Designing a minibinder for a Leptolyngbyaceae TIR domain

How can a small protein grip a surface where oily and charged side chains lie side by side? Covering an aromatic ring is usually favorable, but covering a charge strips away water that something must replace. That is the problem posed by our target, a Toll/interleukin-1 receptor (TIR) domain-containing protein from unclassified Leptolyngbyaceae.

Target sequence: MTEAATRDLVFISYSHKDKKWFDDLKTHLEPLIREQNLKIWEDTQIQPGAIWRDEIEKALSAAKVAVLLVSPTFLSSKFINQNELPVLLDAAKTEGVHILWVPLQASNYKATAIEKYQAVYPTDRPLKQITAAKRDTAWVEVCNNITAVMNC

Starting minibinder, 64 residues: MSEYNRQLDELFSLLEANKGDEKKFKRAFKRLRKLMEEDEGYSGFIFDPAMAHYRKHEKIMAAQ

Predicted complex (target, then binder):
Amino acid sequence: MTEAATRDLVFISYSHKDKKWFDDLKTHLEPLIREQNLKIWEDTQIQPGAIWRDEIEKALSAAKVAVLLVSPTFLSSKFINQNELPVLLDAAKTEGVHILWVPLQASNYKATAIEKYQAVYPTDRPLKQITAAKRDTAWVEVCNNITAVMNC
Amino acid sequence: MSEYNRQLDELFSLLEANKGDEKKFKRAFKRLRKLMEEDEGYSGFIFDPAMAHYRKHEKIMAAQ
């Protein structure tokens, strides 16, 4: 069986309860998607009738960069911790996947393996604690880090 | 495989099998929503589109 799948996508792992944070990041990513061909896994790839496990495996196998939007609900997510993080963390060790993470709120990330990876915004200033104007600047910094890693 | 993942497999299969049966579909979707709510932060990246798809289908059936 061929194992020639190309890792060329950004995978963004976030808790459903953090969707507004994801939407903000996505808004800042849109020019990069259109003008620089940044590839993000598309939600239209989950087909009716598809087994969710096959769809998540396909998405995780295509990830070159995984961006984790870290919050208390992210760290407590049964699904993320059982199905996304173990795969991504193993691929980071064995297949060169890059793990980047963003502190959305104060959280117990230090009790997790996530602490070992690059936080792309200072952990003592999670995004919830800064002003809306500063959040736009923070998202631009996050996007710059994603782009830099994707171009390696 | 965890019990959580087994229940997800079962519920997605039931939803697809019962797209023509409003009562069974609504029951399976209610079970899926409950399972997902017990997970304080299920993956939005993967499942928000799926949940929106099934919610739309439920509304279409209710309108007929």

All structures and binding changes here are computed by a model, and none is measured. Each step makes one or more mutations in the current lead, the best binder so far, and compares the variant with it.

1. Is the Tyr4Leu and Phe12Leu variant better, worse or the same as the starting design for binding the target? Prediction: About the same. Both positions lie in the binder's first helix. Leu4 still rests against target Lys78 and Phe79, and Leu12 against target Trp52, suggesting that a smaller hydrophobic side chain can stand in for each ring. The starting design remains the current lead.

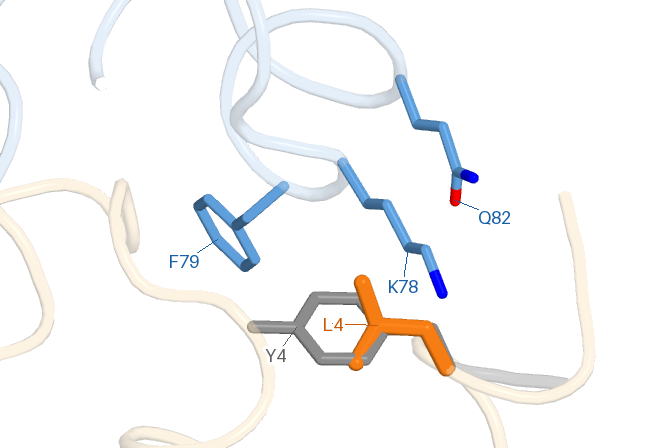
Tyr4Leu is shown with the old side chain in gray, the new one in orange, and target Lys78, Phe79 and Gln82 in blue. These views use one predicted model apiece and draw its polar contacts as dashes; the discussion ignores those that don't recur across predictions.

2. Would Asp39Ser with Phe45Tyr compromise the binder's hold? Prediction: Unlikely; the hold probably stays about the same. In the binder's loop, Asp39 hydrogen-bonds to the backbone of target Lys78 and Phe79, whereas serine makes a backbone-to-backbone bond with Lys78. In helix 3, Tyr45 keeps the phenylalanine's largely aromatic neighbors and adds a hydrogen bond to the backbone of target Trp41. The mutations may each be neutral or may cancel, and neither is kept.

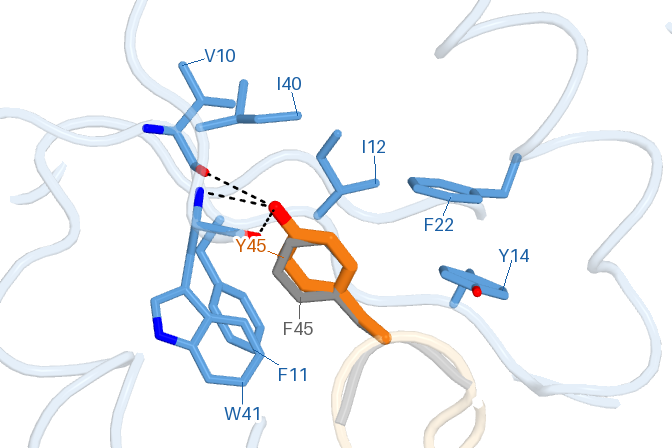
Phe45Tyr is shown among target Phe11, Ile12, Tyr14, Phe22 and Trp41.

3. Might the Tyr4Glu and Ser43Gln variant bind more poorly? Prediction: Yes, poorer binding is expected. In the current lead, Tyr4 lies against target Lys78 and Phe79, while the loop residue Ser43 touches that same Phe79 and hydrogen-bonds to target Glu84. The variant cannot be placed reliably on the target, so its contacts offer no explanation. Both mutations are dropped.

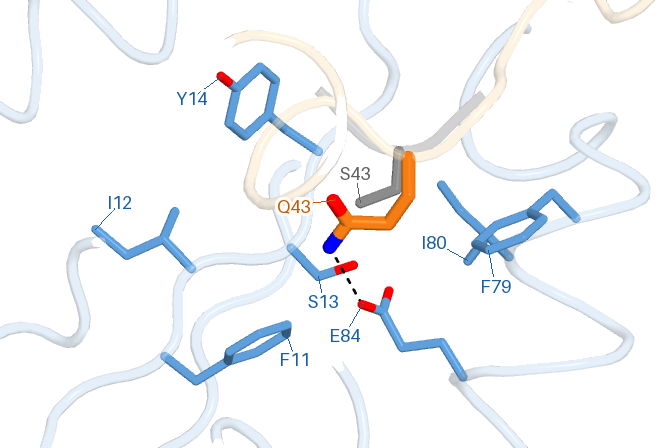
Ser43Gln is shown with target Tyr14, Phe79, Ile80 and Glu84.

4. Is the binder worse than the current lead after Ser43Phe and Asp48Phe? Prediction: Yes, it should bind worse. Phenylalanine cannot supply the serine's hydrogen bond to target Glu84, and at position 48 in helix 3 it removes a negative charge beside target Lys19. Either loss could matter, but the variant's position is too uncertain to tell. The current lead stands.

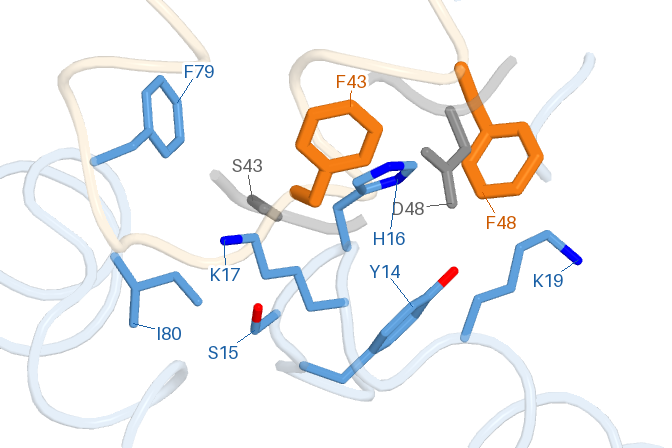
Ser43Phe and Asp48Phe are laid onto the earlier design's pose, near target Tyr14, His16, Lys19 and Phe79.

5. Is the Glu40Val variant expected to keep, gain or lose binding? Prediction: Likely to keep it. Glu40, in the binder's loop, forms a salt bridge with target Lys17, while valine only grazes target Ser15, His16, Lys17 and Thr73. The bridge seems to be worth little, as is common when water competes for both charges. Valine is not adopted.

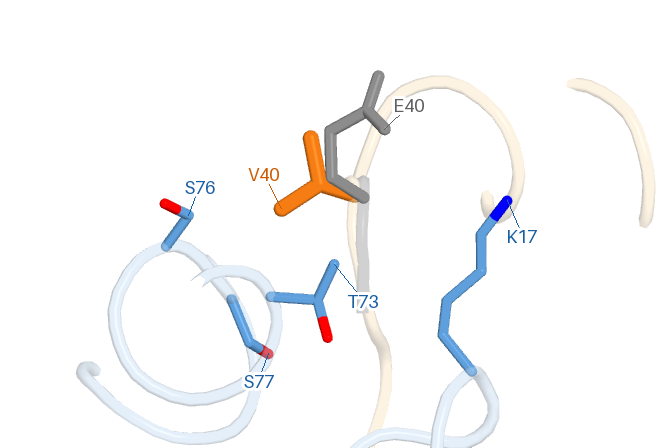
Glu40Val is shown beside target Lys17, Thr73, Ser76 and Ser77.

6. Does Pro49Asn make binding better, worse or the same? Prediction: Much the same. Pro49, in helix 3, leans on target Asp43, and asparagine instead hydrogen-bonds to the backbone of target Thr44. Trading a small packing contact for a polar one appears to be an even exchange, and the current lead is unchanged.

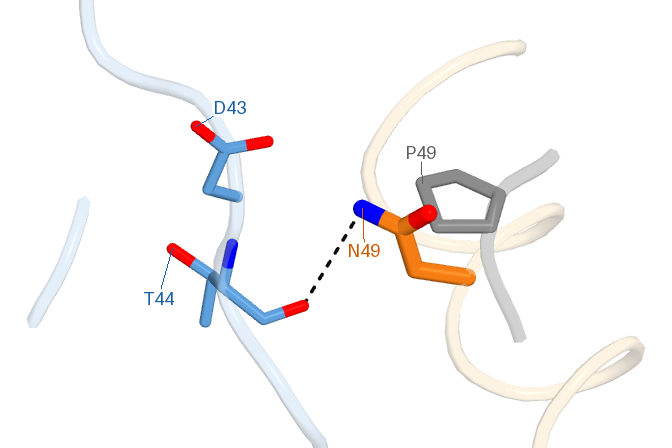
Pro49Asn is shown with target Asp43 and Thr44.

7. Would Tyr42Ala with Phe47Tyr loosen the binder's hold? Prediction: Unlikely; the hold would probably tighten. In the loop, Ala42 keeps the backbone hydrogen bond to target His16 but gives up the tyrosine's packing against it. In helix 3, residue 47 leaves target Trp52 and Phe79 and takes over the contact with His16.

Nearby, binder Ser43 gains target Ile80, binder Ile46 trades target Ile56 for Phe79, and some contact with target Tyr14 is lost. Removing one ring may make room for the other, though neither mutation can be credited alone. Both enter the current lead.

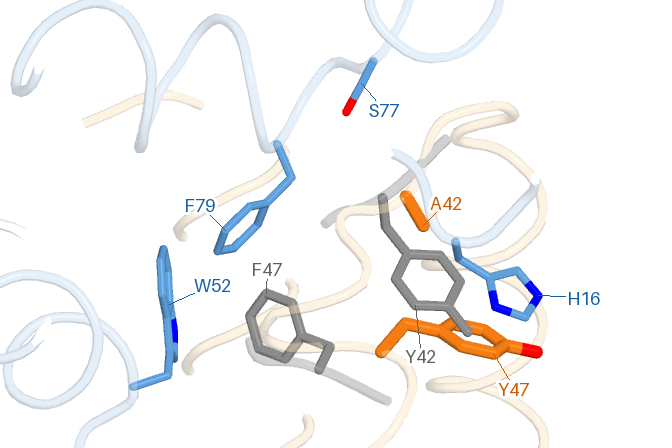
Tyr42Ala and Phe47Tyr are shown with target His16, Trp52, Ser77 and Phe79.

8. Might Pro49Thr be expected to weaken binding? Prediction: No; the variant should bind better. Proline touches target Asp43 and Ile46, whereas threonine sits against target Ile46 and Trp52. Its neighbors shift too: binder Phe45 reaches target Phe79, binder Ala52 meets target Ile46, and binder Asp48 moves from target Lys19 to Asp43. Since asparagine brought no predicted gain in the earlier design, threonine's small branched shape may matter more than simply removing proline. Thr49 is carried forward.

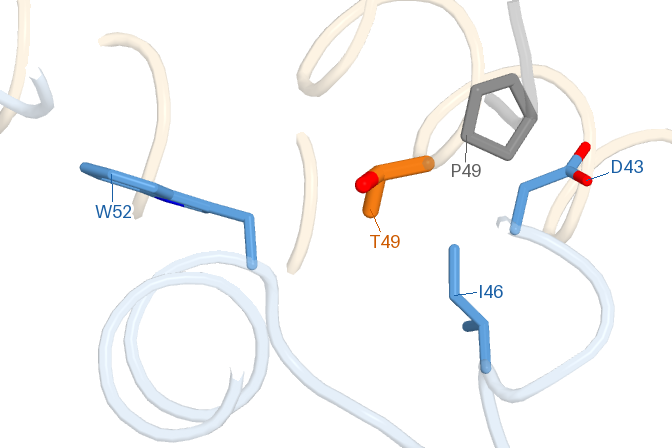
Pro49Thr is shown beside target Asp43, Ile46 and Trp52.

9. Is this a worse binder after Phe45Leu? Prediction: Yes, it is modelled to bind worse. Binder Phe45 now nestles among target Trp41, Glu55, Ile56 and Phe79. Leucine keeps Trp41 and Ile56 and finds target Phe11, but misses Glu55 and Phe79. A broad, flat ring probably fills this pocket more fully, and Phe45 stays.

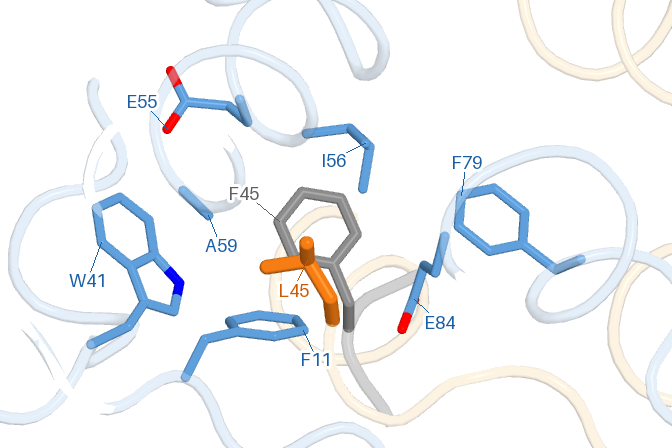
Phe45Leu is shown among target Phe11, Trp41, Glu55, Ile56 and Phe79.

10. Should we expect Glu16Asp with Phe45His to keep, gain or lose binding? Prediction: Likely to lose binding. Position 16, in helix 1, hardly reaches the target with either acid. His45 contacts target Phe11, Tyr14 and Trp41 and hydrogen-bonds to target Asp43 and the Ile12 backbone, but leaves Glu55, Ile56 and Phe79. Binder Asn5 and Thr49 also lose target Trp52. The new polar bonds may not repay the lost packing, although the histidine is not tested alone. Neither mutation is kept.

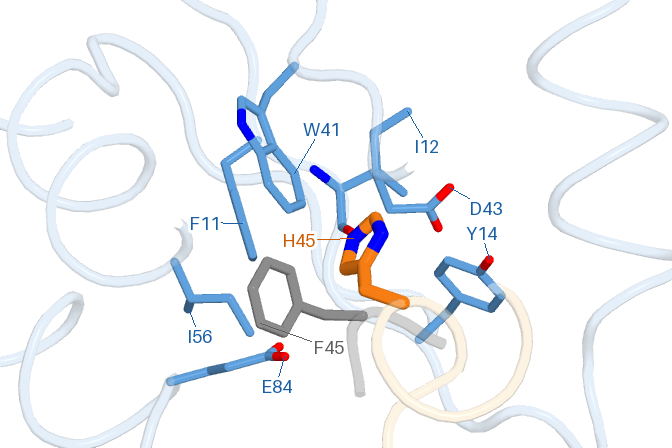
Phe45His is shown with target Phe11, Ile12, Tyr14, Trp41 and Asp43.

11. Is the Asp9Trp variant better, worse or the same as the current lead? Prediction: Worse. Asp9, in helix 1, hydrogen-bonds to target Trp52 and forms a salt bridge with target Arg53. Tryptophan replaces these bonds with packing against target Arg53, Ile56 and Phe79, while binder Asn5 and Leu8 lose touch with Trp52. The bulky ring seems to disrupt a well-matched polar arrangement, despite new contacts elsewhere. Asp9 stays.

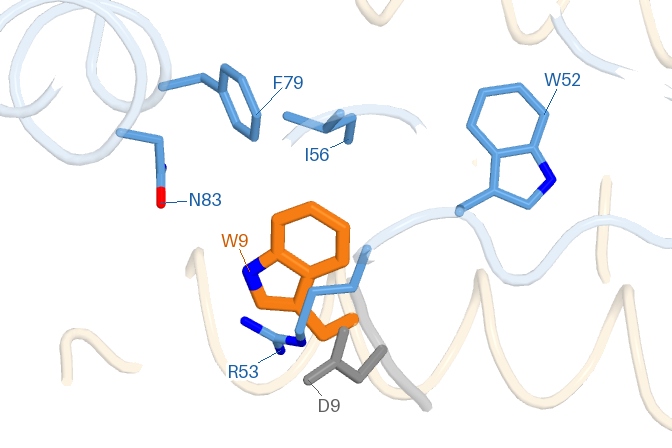
Asp9Trp is shown near target Trp52, Arg53, Ile56 and Phe79.

12. Would Asn5Leu compromise the hold on the target? Prediction: Unlikely; it probably stays about the same. This helix 1 position keeps its contact with target Trp52 and exchanges a hydrogen bond to target Asn83 for packing against Phe79. Binder Met1 gains contacts, while binder Ser2, Tyr4 and Phe45 lose target Gln82, Lys78 and Phe79, respectively. Gains and losses appear to balance, and Asn5 remains.

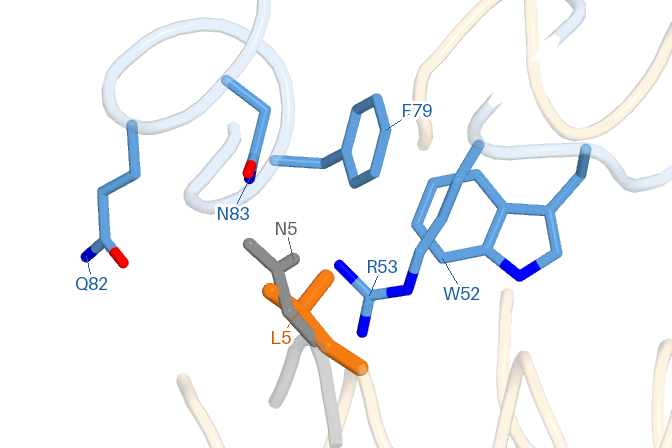
Asn5Leu is shown with target Trp52, Phe79, Gln82 and Asn83.

13. Might Asp9Glu with Gly44Tyr give poorer binding? Prediction: Yes, poorer binding is expected. Glu9 keeps the charge yet only brushes target Trp52 and Arg53, losing the aspartate's bonds. In helix 3, Tyr44 lies against target Tyr14, His16 and Lys19 but lacks the glycine's backbone hydrogen bond to Tyr14. Each mutation sacrifices a bond that depends on geometry, so either could be responsible. Both are discarded.

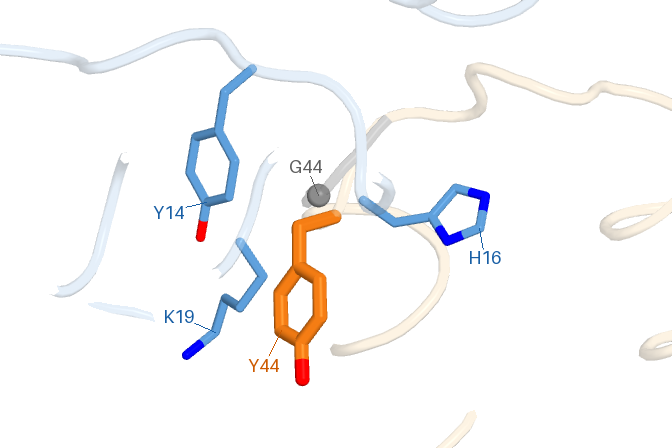
Gly44Tyr is shown beside target Tyr14, His16 and Lys19.

14. Is the binder worse after Glu40Asn and Lys56Arg? Prediction: No, it should bind far better. In the current lead, Glu40 only skims target Thr73 and Ser76. Asn40 settles against Thr73, hydrogen-bonds to Ser76 and uses its backbone to bond with target Ser15. A short, neutral amide plausibly suits this hydroxyl-rich patch.

In helix 3, Arg56 keeps the lysine's contact with target Pro48 and extends to target Gly49, which binder His53 now also touches. We cannot divide the credit between the mutations, and both join the current lead.

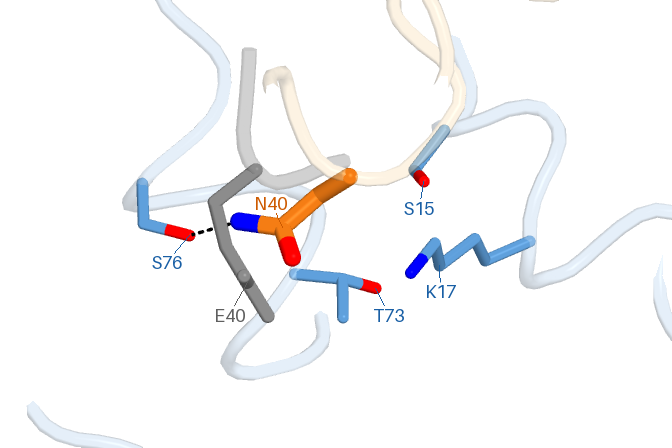
Glu40Asn is shown with target Ser15, Lys17, Thr73 and Ser76.

15. Is the Phe45Ile and Asp48Glu variant expected to keep, gain or lose binding? Prediction: Likely to lose a great deal. Ile45 retains target Phe11, Trp41, Glu55 and Ile56 but not Phe79. Glu48, like the aspartate, sits near the negative charge of target Asp43. Losing the ring is a plausible cause, given the leucine result, but these modest contact changes do not explain so large a drop. Neither mutation is kept.

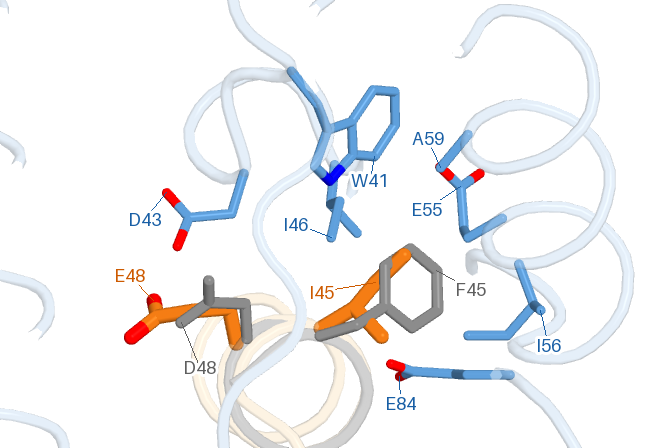
Phe45Ile and Asp48Glu are shown with target Trp41, Asp43, Glu55 and Ile56.

16. Does Asp9Met leave binding better, worse or the same? Prediction: Far worse. Methionine lies against target Trp52 and Arg53 but makes neither the hydrogen bond nor the salt bridge. With little else changing, this suggests that the aspartate's polar bonds are what make the position valuable. The current lead keeps Asp9.

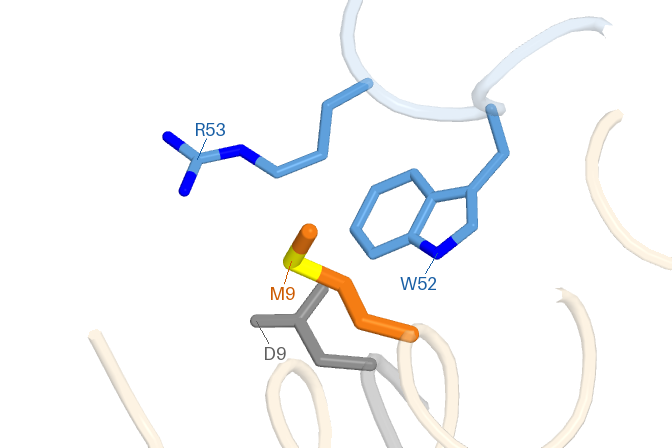
Asp9Met is shown beside target Trp52 and Arg53.

17. Would Ser43Asn with Thr49Ile compromise the binder's hold? Prediction: Yes, probably severely. Asn43 preserves the serine's contact with target Ile80 and its hydrogen bond to Glu84, and adds target Phe79. Ile49 keeps target Trp52 and adds target Ile46, Ala50 and Glu55. Both residues touch more of the target, so the contacts do not account for the predicted loss. The pair is set aside.

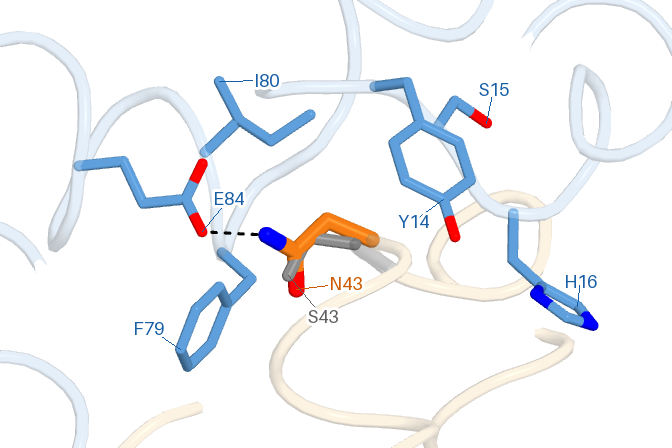
Ser43Asn is shown with target Tyr14, Phe79, Ile80 and Glu84.

18. Might Ser43Asn alone make the design bind more poorly? Prediction: Yes, far poorer binding is expected. Asparagine again keeps target Ile80 and Glu84 and adds Phe79, while binder Phe45 loses target Phe11. This mutation is thus enough for a large predicted loss, which leaves the effect of Thr49Ile unresolved. Perhaps only a small side chain reaches Glu84 without straining the binder's loop. Ser43 stays.

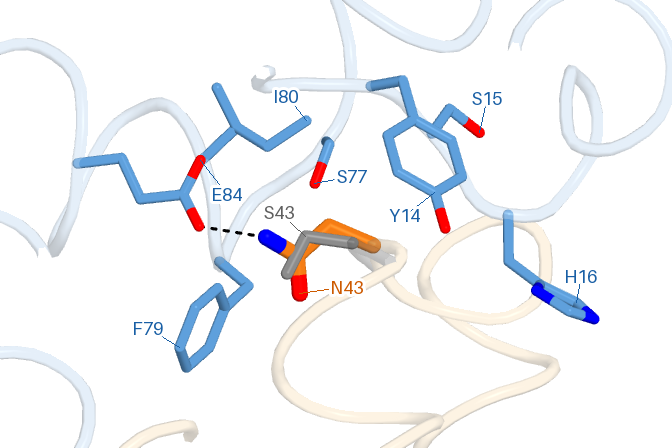
Ser43Asn is shown with target Ser77, Phe79, Ile80 and Glu84.

19. Is this a worse binder after Phe12Trp? Prediction: Yes, it should bind worse. The larger ring in helix 1 keeps target Trp52 and adds target Ile51, but binder Thr49 loses its own contact with Trp52. Since leucine was tolerated here in step 1, crowding around the target's tryptophan is a reasonable guess. Phe12 is retained.

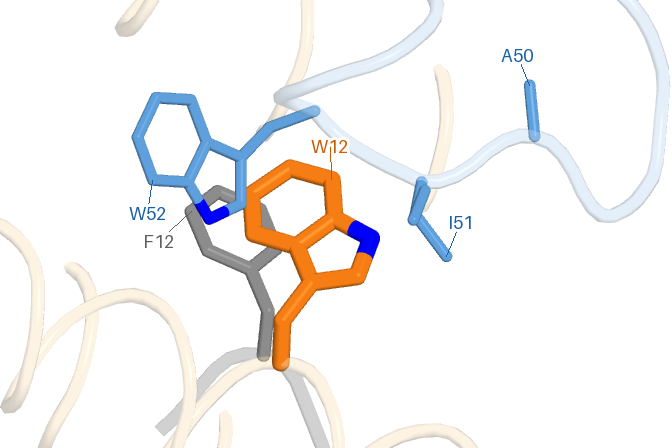
Phe12Trp is shown near target Ala50, Ile51 and Trp52.

The best design overall comes from step 14. It carries Glu40Asn, Tyr42Ala, Phe47Tyr, Pro49Thr and Lys56Arg, and is predicted to bind far better than the start, with a confidently modelled interface.

Final sequence: MSEYNRQLDELFSLLEANKGDEKKFKRAFKRLRKLMEEDNGASGFIYDTAMAHYRRHEKIMAAQ

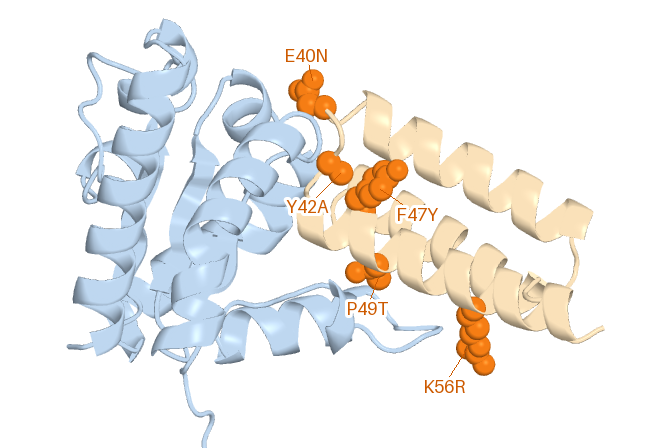
The whole final complex is shown with the target in pale blue, the binder in pale orange, and side chains that differ from the start as orange spheres.

So what does this target want from a binder? The predictions most clearly favor three binder residues, each supported by a single mutation. Asp9 offers a short acid to target Trp52 and Arg53, Ser43 offers a small hydroxyl to target Glu84, and Phe45 puts a hydrophobic ring among target Phe11, Trp41, Ile56 and Phe79. Around them, binder Tyr4, Leu8, Phe12 and Ile46 provide hydrophobic cover for target Trp52 and Phe79.

The predictions also favor threonine at binder position 49, against target Trp52. Two further gains are supported only as pairs: Ala42 with Tyr47 at target His16, and Asn40 with Arg56, which meet the target around Ser76 and Pro48, respectively.

They disfavor trading the polar bonds of binder Asp9 for hydrophobic bulk, enlarging Ser43 or Phe12, and putting an aliphatic side chain at position 45. Histidine at 45 and a large residue at 44 are also suspect, though each is seen only alongside another mutation. On this surface, the predictions favor side chains of matching size and chemistry over those that merely touch more of the target.